Mutating a minibinder against the head-tail adaptor

Target, the head-tail adaptor (possibly one domain of it): MKKMNQTYNDGILEFREKRVKYDKYHTVIGTFSYMVFKSWYRKLGITSEEQYRSMQVDTMVVMRVAIPRMKYLEPSMKVEIDGKEYGISRIYENYSKNEIELSLYEVHI

Starting binder, 69 residues: SAAEQHAVMGFFFDLYEKSDKGFTKREIRKARRAFKRLLKKNGVKEGSPKYAQTMSMFNDFMEARAANQ

Backbone model:
Amino acid sequence: MKKMNQTYNDGILEFREKRVKYDKYHTVIGTFSYMVFKSWYRKLGITSEEQYRSMQVDTMVVMRVAIPRMKYLEPSMKVEIDGKEYGISRIYENYSKNEIELSLYEVHI
Amino acid sequence: SAAEQHAVMGFFFDLYEKSDKGFTKREIRKARRAFKRLLKKNGVKEGSPKYAQTMSMFNDFMEARAANQ
């Protein structure tokens, strides 16, 4: 594996997580979405294998992206791109390129 | 460049590890100065669109850490 000239020029995405907020009586006030990180991303193609896998698990992957490698990424997080929210179907660490690949599915309004 | 983007993300990651208890105003100012030096070291010129975009990402990150306190 050799020198990598991978850039992330397709835009910026946000990782978000939901947290439940409680009052002093431990009653749920609400569920709030918090931004965790922003990252540049590079769009990837969806392979035939990824398409077939999506159909098998009833989770339609609509986009794949690459980001610089990071540690504290949780599968339960959501990804927002251009105001649209996506769930994470798959996280793949590509050590040779020092990046993470995410398979994203749409989340209902 | 790829090297620049990885350097920026590495900087944010290091800050994230330290963010459990939040940051004082002094720590924020120091982090901002260090981030500006990182951008200069990587050839990102002040006043450029890339500088503005990257500084916005830093500011959003710091605001998010404060809001999670």

The site centers on the target strand from M35 to W40 and the target loops around Y8 and from P68 to Y72. Binder helix 1 meets both loops and the strand, while helix 3 lies mainly against the strand. All structures are computed, and each effect comes from a model's assessment of the interface, not from measurement.

Each round mutates the reference, the best design so far, which changes only where noted. Target residues are labelled as such, and all others are the binder's.

Round 1. For the binder carrying F12W and E17L, predicted association is disfavored relative to the starting reference. W12 keeps target F37 and adds target K38, but L17 cannot keep the glutamate's hydrogen bond to target Y72. R65 also comes near the like-charged target R19. Either mutation could be responsible.

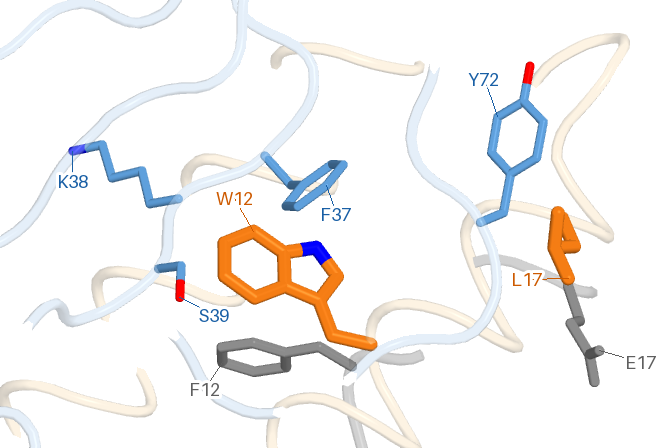
F12W and E17L by target F37, K38 and Y72, with old side chains gray, new ones orange and target residues blue. The close-ups each come from a single predicted structure, whose polar contacts are dashed; a bond that most other predictions lack is treated as absent in the text.

Round 2. The way I see it, A64K is a loss for predicted binding. Lysine rests on target M35 as alanine does, so the cost may be indirect. A2 leaves target Q6, F12 leaves target F37, and D60 and R65 approach like charges at target E14 and R19, although Y16 gains a hydrogen bond to target E17.

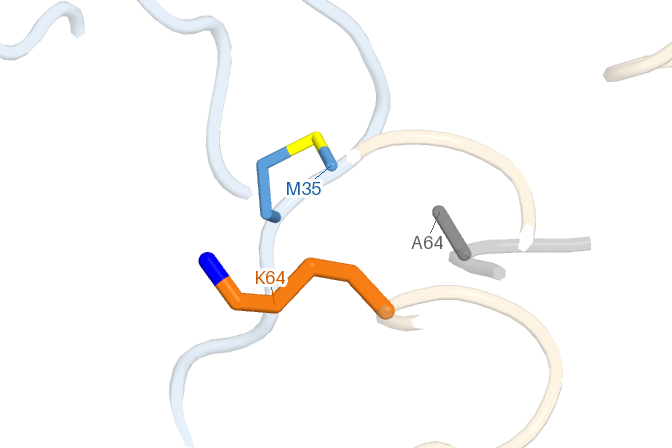
A64K beside target M35.

Round 3. The Q5F and F13I variant is expected to bind far less tightly than the reference. Beforehand, Q5 hydrogen-bonds to the backbone of target Y8, and F13 lies against target K71 and Y72. The variant cannot be placed reliably, leaving no new contacts to interpret.

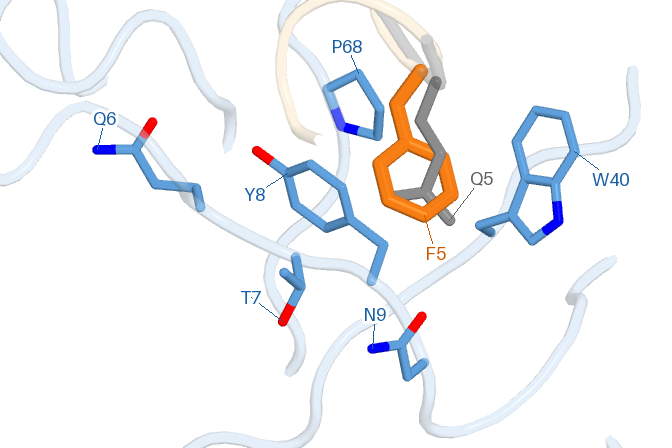
Q5F with target Y8, N9 and W40.

Round 4. With Q5Y and Y16G, modelled association is disfavored. Y5 spreads over target T7, Y8, W40 and P68, trading the hydrogen bond with the target Y8 backbone for one with target N9. Glycine removes the ring that covers target V36, F37 and Y72, and may also loosen helix 1.

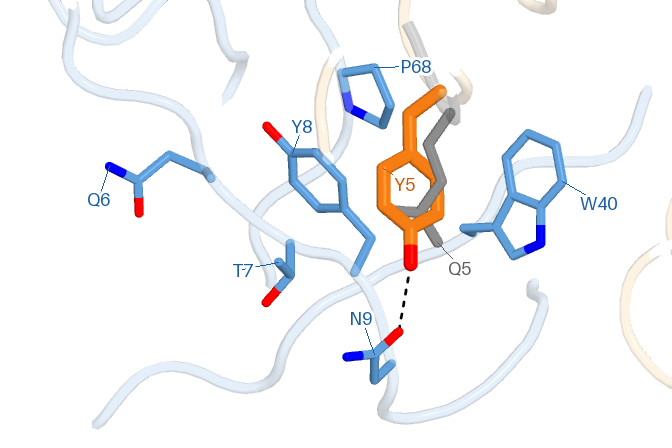
Q5Y with target T7, Y8, N9 and W40.

Round 5. I read F13E with D20E as a gain for predicted binding, and both enter the reference. E13 retains target K71 and Y72, reaches target M70 and hydrogen-bonds to the target K71 backbone. An acid plausibly suits this basic loop. Position 20, in a binder loop, has no lasting target contact either way, but its share cannot be separated out.

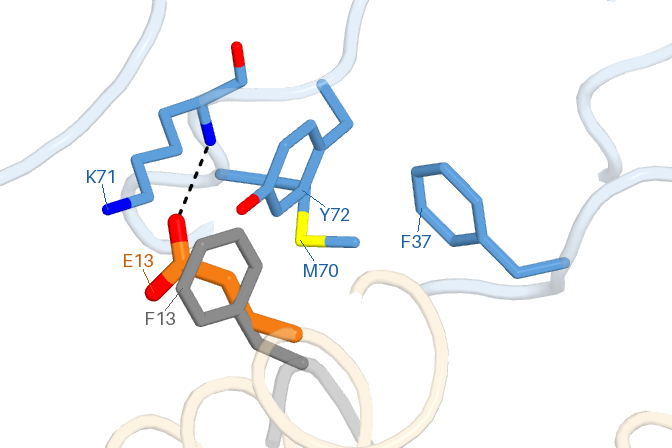
F13E with target M70, K71 and Y72.

Round 6. The R65H variant should, by prediction, bind more tightly than the reference, and it is carried forward. In helix 3, R65 sits near the positive target R19, whereas H65 hydrogen-bonds to the backbone of target V36. The shorter, mostly neutral histidine probably relieves repulsion while engaging the strand.

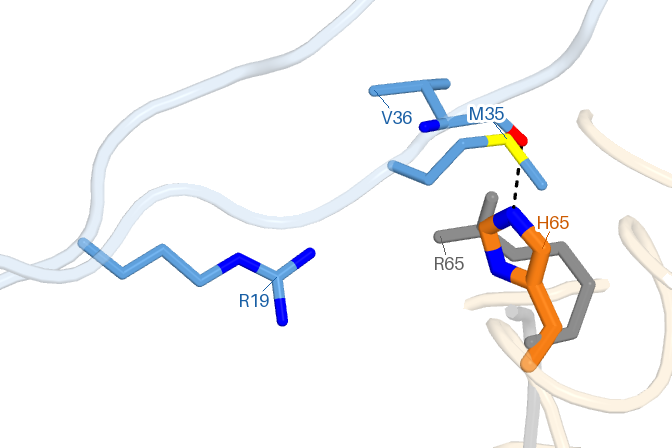
R65H with target R19, M35 and V36.

Round 7. For the binder carrying E13T and D60Q, computed association is less favorable than the reference's. T13 loses target M70 and the bond to the target K71 backbone. Q60 replaces the salt bridge to target K38 with a hydrogen bond. Removing either acid could account for the drop.

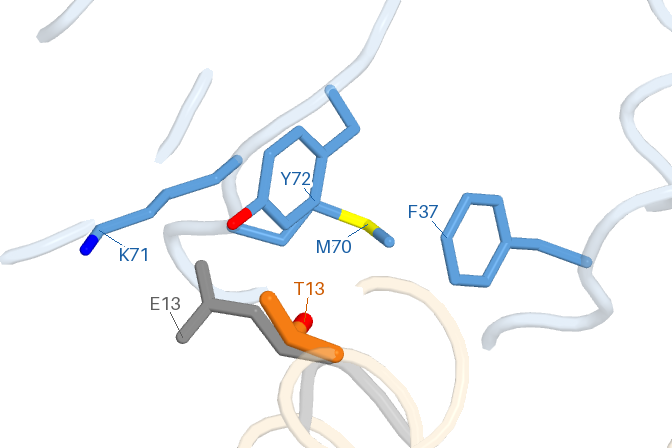
E13T with target M70, K71 and Y72.

Round 8. As I see it, H6V with D60F is a large loss for predicted binding. H6 nestles among target M4, Y8, P68 and N98 and hydrogen-bonds to that tyrosine, while the shorter valine holds none of them. F60 touches target M35 and K38 but has no charge to pair with the lysine.

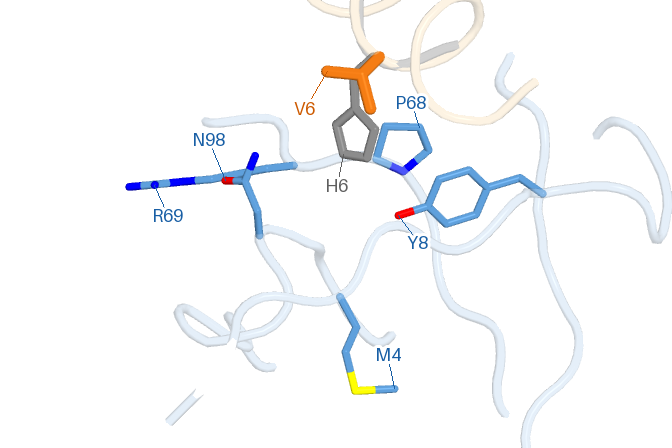
H6V with target M4, Y8, P68 and N98.

Round 9. The E13Y and F61H variant is predicted to bind much less tightly. Y13 still covers target M70 to Y72, without the backbone hydrogen bond. H61 keeps target F37 and adds a bond to the target K38 backbone, though a polar ring may suit this spot less than phenylalanine. M9 loses target M70, and T54 loses target W40.

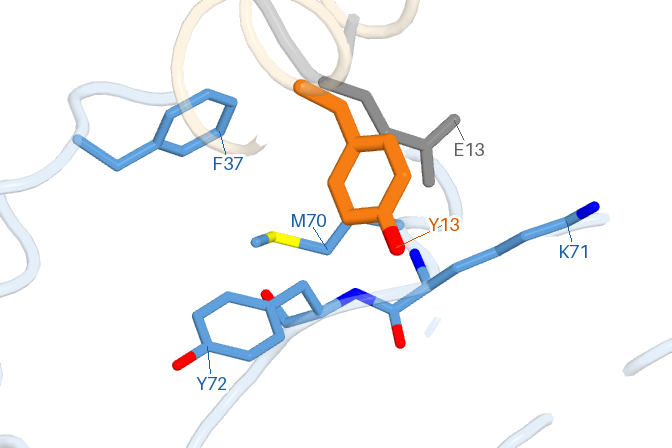
E13Y with target M70, K71 and Y72.

Round 10. With E13D and Q53A, predicted association is disfavored relative to the reference. D13 preserves the packing and bonds to the backbone of target K71 and Y72. A53 gives up the glutamine's contact with target I12 and hydrogen bond to target W40, a plausible but unisolated cause.

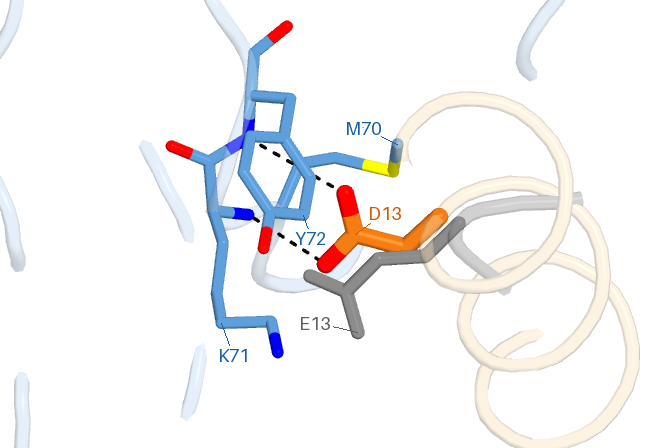
E13D with target M70, K71 and Y72.

Round 11. To my eye, H6Y with E13D is a loss for modelled binding. Y6 keeps the hydrogen bond to target Y8 and adds bonds to the backbone of target K97 and N98, while D13 matches the glutamate's contacts. These contacts do not explain the result, though T54 does slip from target W40 and M57 from target S39.

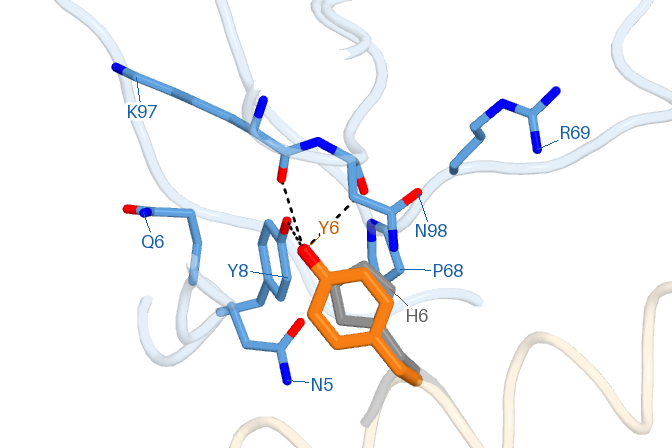
H6Y with target Y8, P68, K97 and N98.

Round 12. The Q5S and Y16W variant is expected to bind less tightly than the reference. S5 still touches target Y8 and W40 but seems too short for the backbone hydrogen bond. W16 meets target V36 and Y72 just as tyrosine does, so its extra bulk finds no new partner.

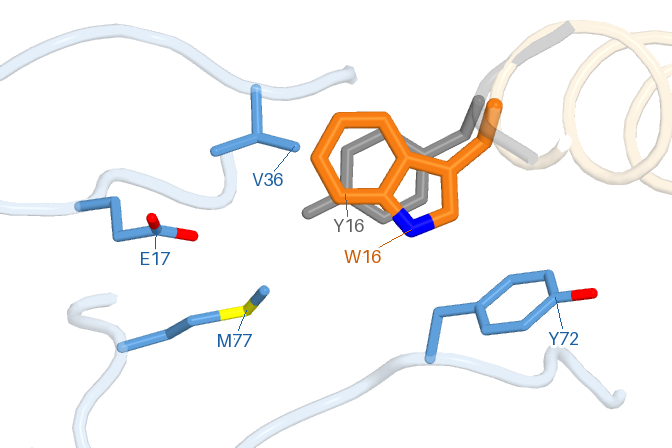
Y16W with target V36, Y72 and M77.

Round 13. For the binder carrying E13R and E17Y, computed association is strongly disfavored. R13 loses the bond to the target K71 backbone and brings positive charge near target R69, which suggests repulsion. Y17 lies against target Y72, as the glutamate does.

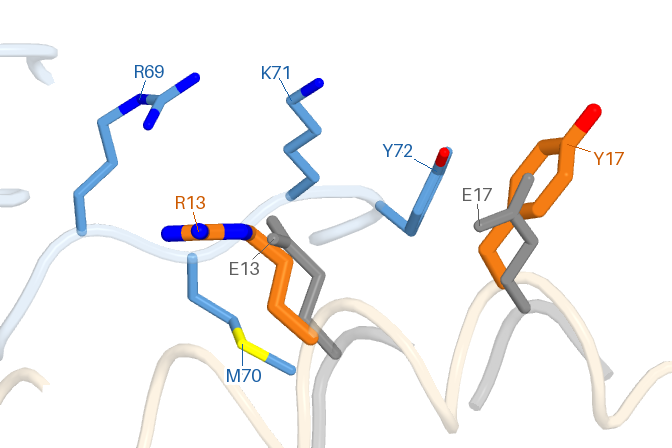
E13R and E17Y with target R69, K71 and Y72.

Round 14. I take E13G with D60Y as a large loss for predicted binding. G13 only grazes target M70 and Y72, and Y60 rests on target M35 and K38 without the salt bridge. Both helices thus give up a polar anchor at once.

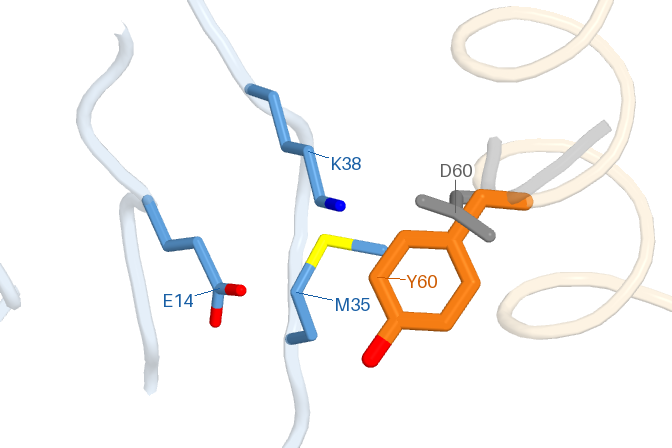
D60Y with target E14, M35 and K38.

Round 15. The M57Y variant should bind far less tightly, as modelled. M57 fits among target I12, K38, S39 and W40. Tyrosine loses target S39, while M9 leaves target M70 and T54 leaves target W40. I infer that a rigid ring fits poorly where flexible methionine can follow the strand's surface.

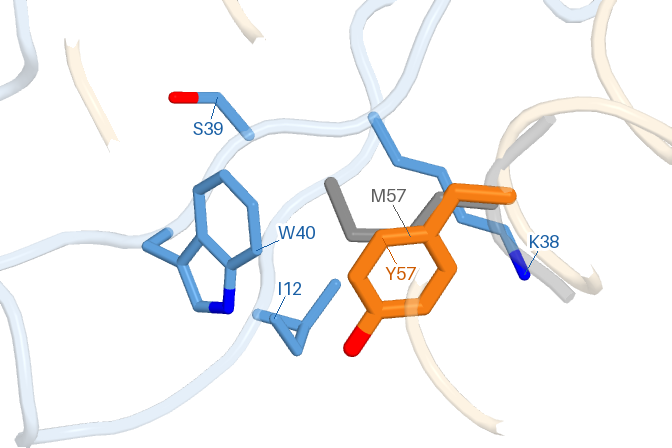
M57Y with target I12, K38, S39 and W40.

Round 16. With Q5L alone, predicted association is strongly disfavored. Leucine keeps the packing against target Y8 and W40 but cannot hydrogen-bond to the target Y8 backbone. Nearby, A2 loses target T7 and H6 loses target Y8. No replacement for Q5 so far shows that backbone bond, which suggests it helps seat helix 1.

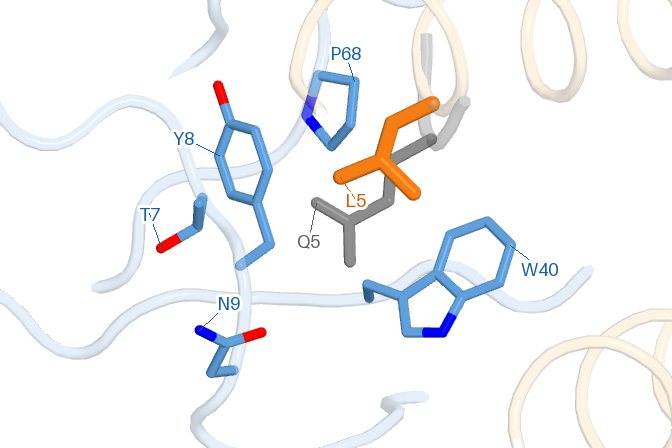
Q5L with target T7, Y8 and W40.

Round 17. The way I see it, E13Q with D60Y is a large loss for computed binding. Q13 keeps the backbone bond to target K71 but no longer packs against that residue, and Y60 again lacks the salt bridge to target K38. Keeping the bond at 13 appears insufficient when both acids are gone.

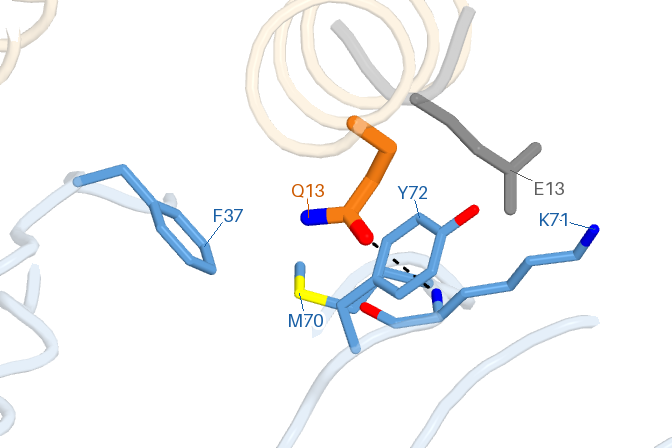
E13Q with target M70, K71 and Y72.

Round 18. The E17D and H65F variant is predicted to bind less tightly than the reference. D17 swaps packing against target Y72 for a hydrogen bond to it. F65 loses the bond to the target V36 backbone and finds no stable partner, consistent with histidine doing more than removing a charge.

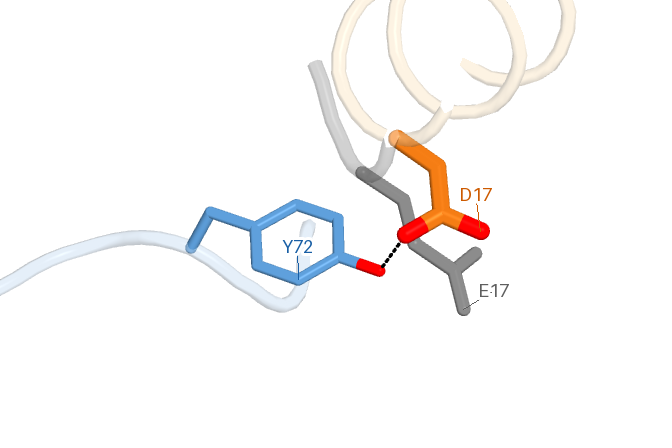
E17D beside target Y72.

Round 19. For the binder carrying E4Y and Y16R, predicted association is favored over the reference, and both mutations are kept. E4 has no persistent contact, whereas Y4 lies against target W40. Y16 packs against target V36 and Y72, while R16 runs along target V36 and F37 and hydrogen-bonds to the target Y72 backbone. The aromatic contact, arginine's long polar reach or both may help.

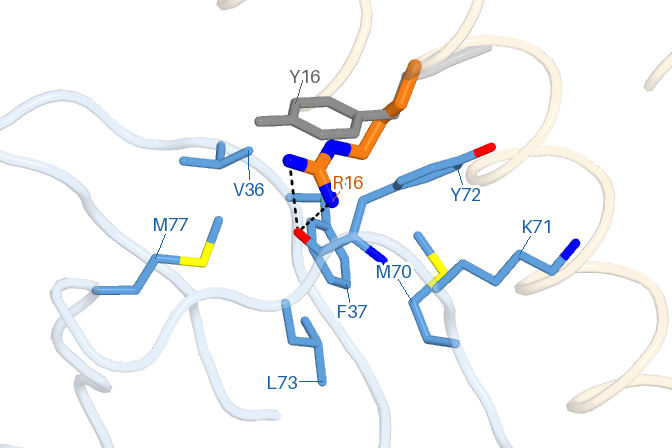
Y16R with target V36, F37 and Y72.

The best design carries E4Y, F13E, Y16R, D20E and R65H. Its interface is confidently modelled, and its predicted binding is far better than the starting binder's.

Final binder: SAAYQHAVMGFFEDLREKSEKGFTKREIRKARRAFKRLLKKNGVKEGSPKYAQTMSMFNDFMEAHAANQ

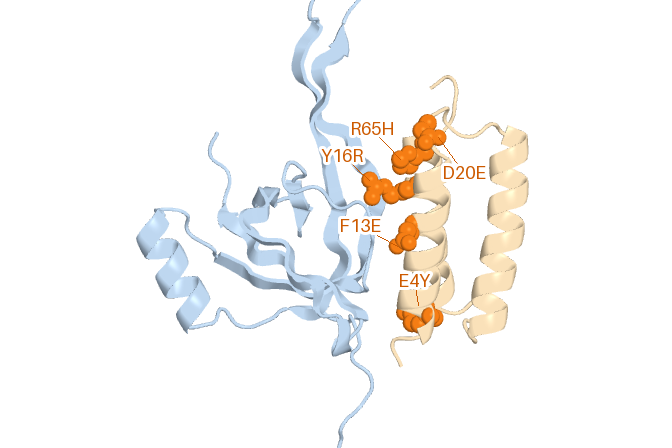
The final complex, with the target pale blue, the binder pale orange and side chains that differ from the start as orange spheres.

Against this target, the predictions favor polar side chains that reach exposed backbone: Q5 to target Y8, H6 to target N98, E13 to target K71, R16 to target Y72 and H65 to target V36. Single mutations support Q5 and H65, while the others rest on paired changes. Between these anchors, the favored design surrounds target W40 with aromatic Y4, nonpolar V8 and M9, hydrogen-bonding Q53 and flexible M57. It also sets F61 against target F37 and pairs acidic D60 with target K38.

The predictions argue against leucine at 5, tyrosine at 57, lysine at 64 and arginine at 65. Less directly, they disfavor positive charge at 13 and losing the acid at 60. Extra bulk or extra hydrogen bonds alone do not assure a predicted gain.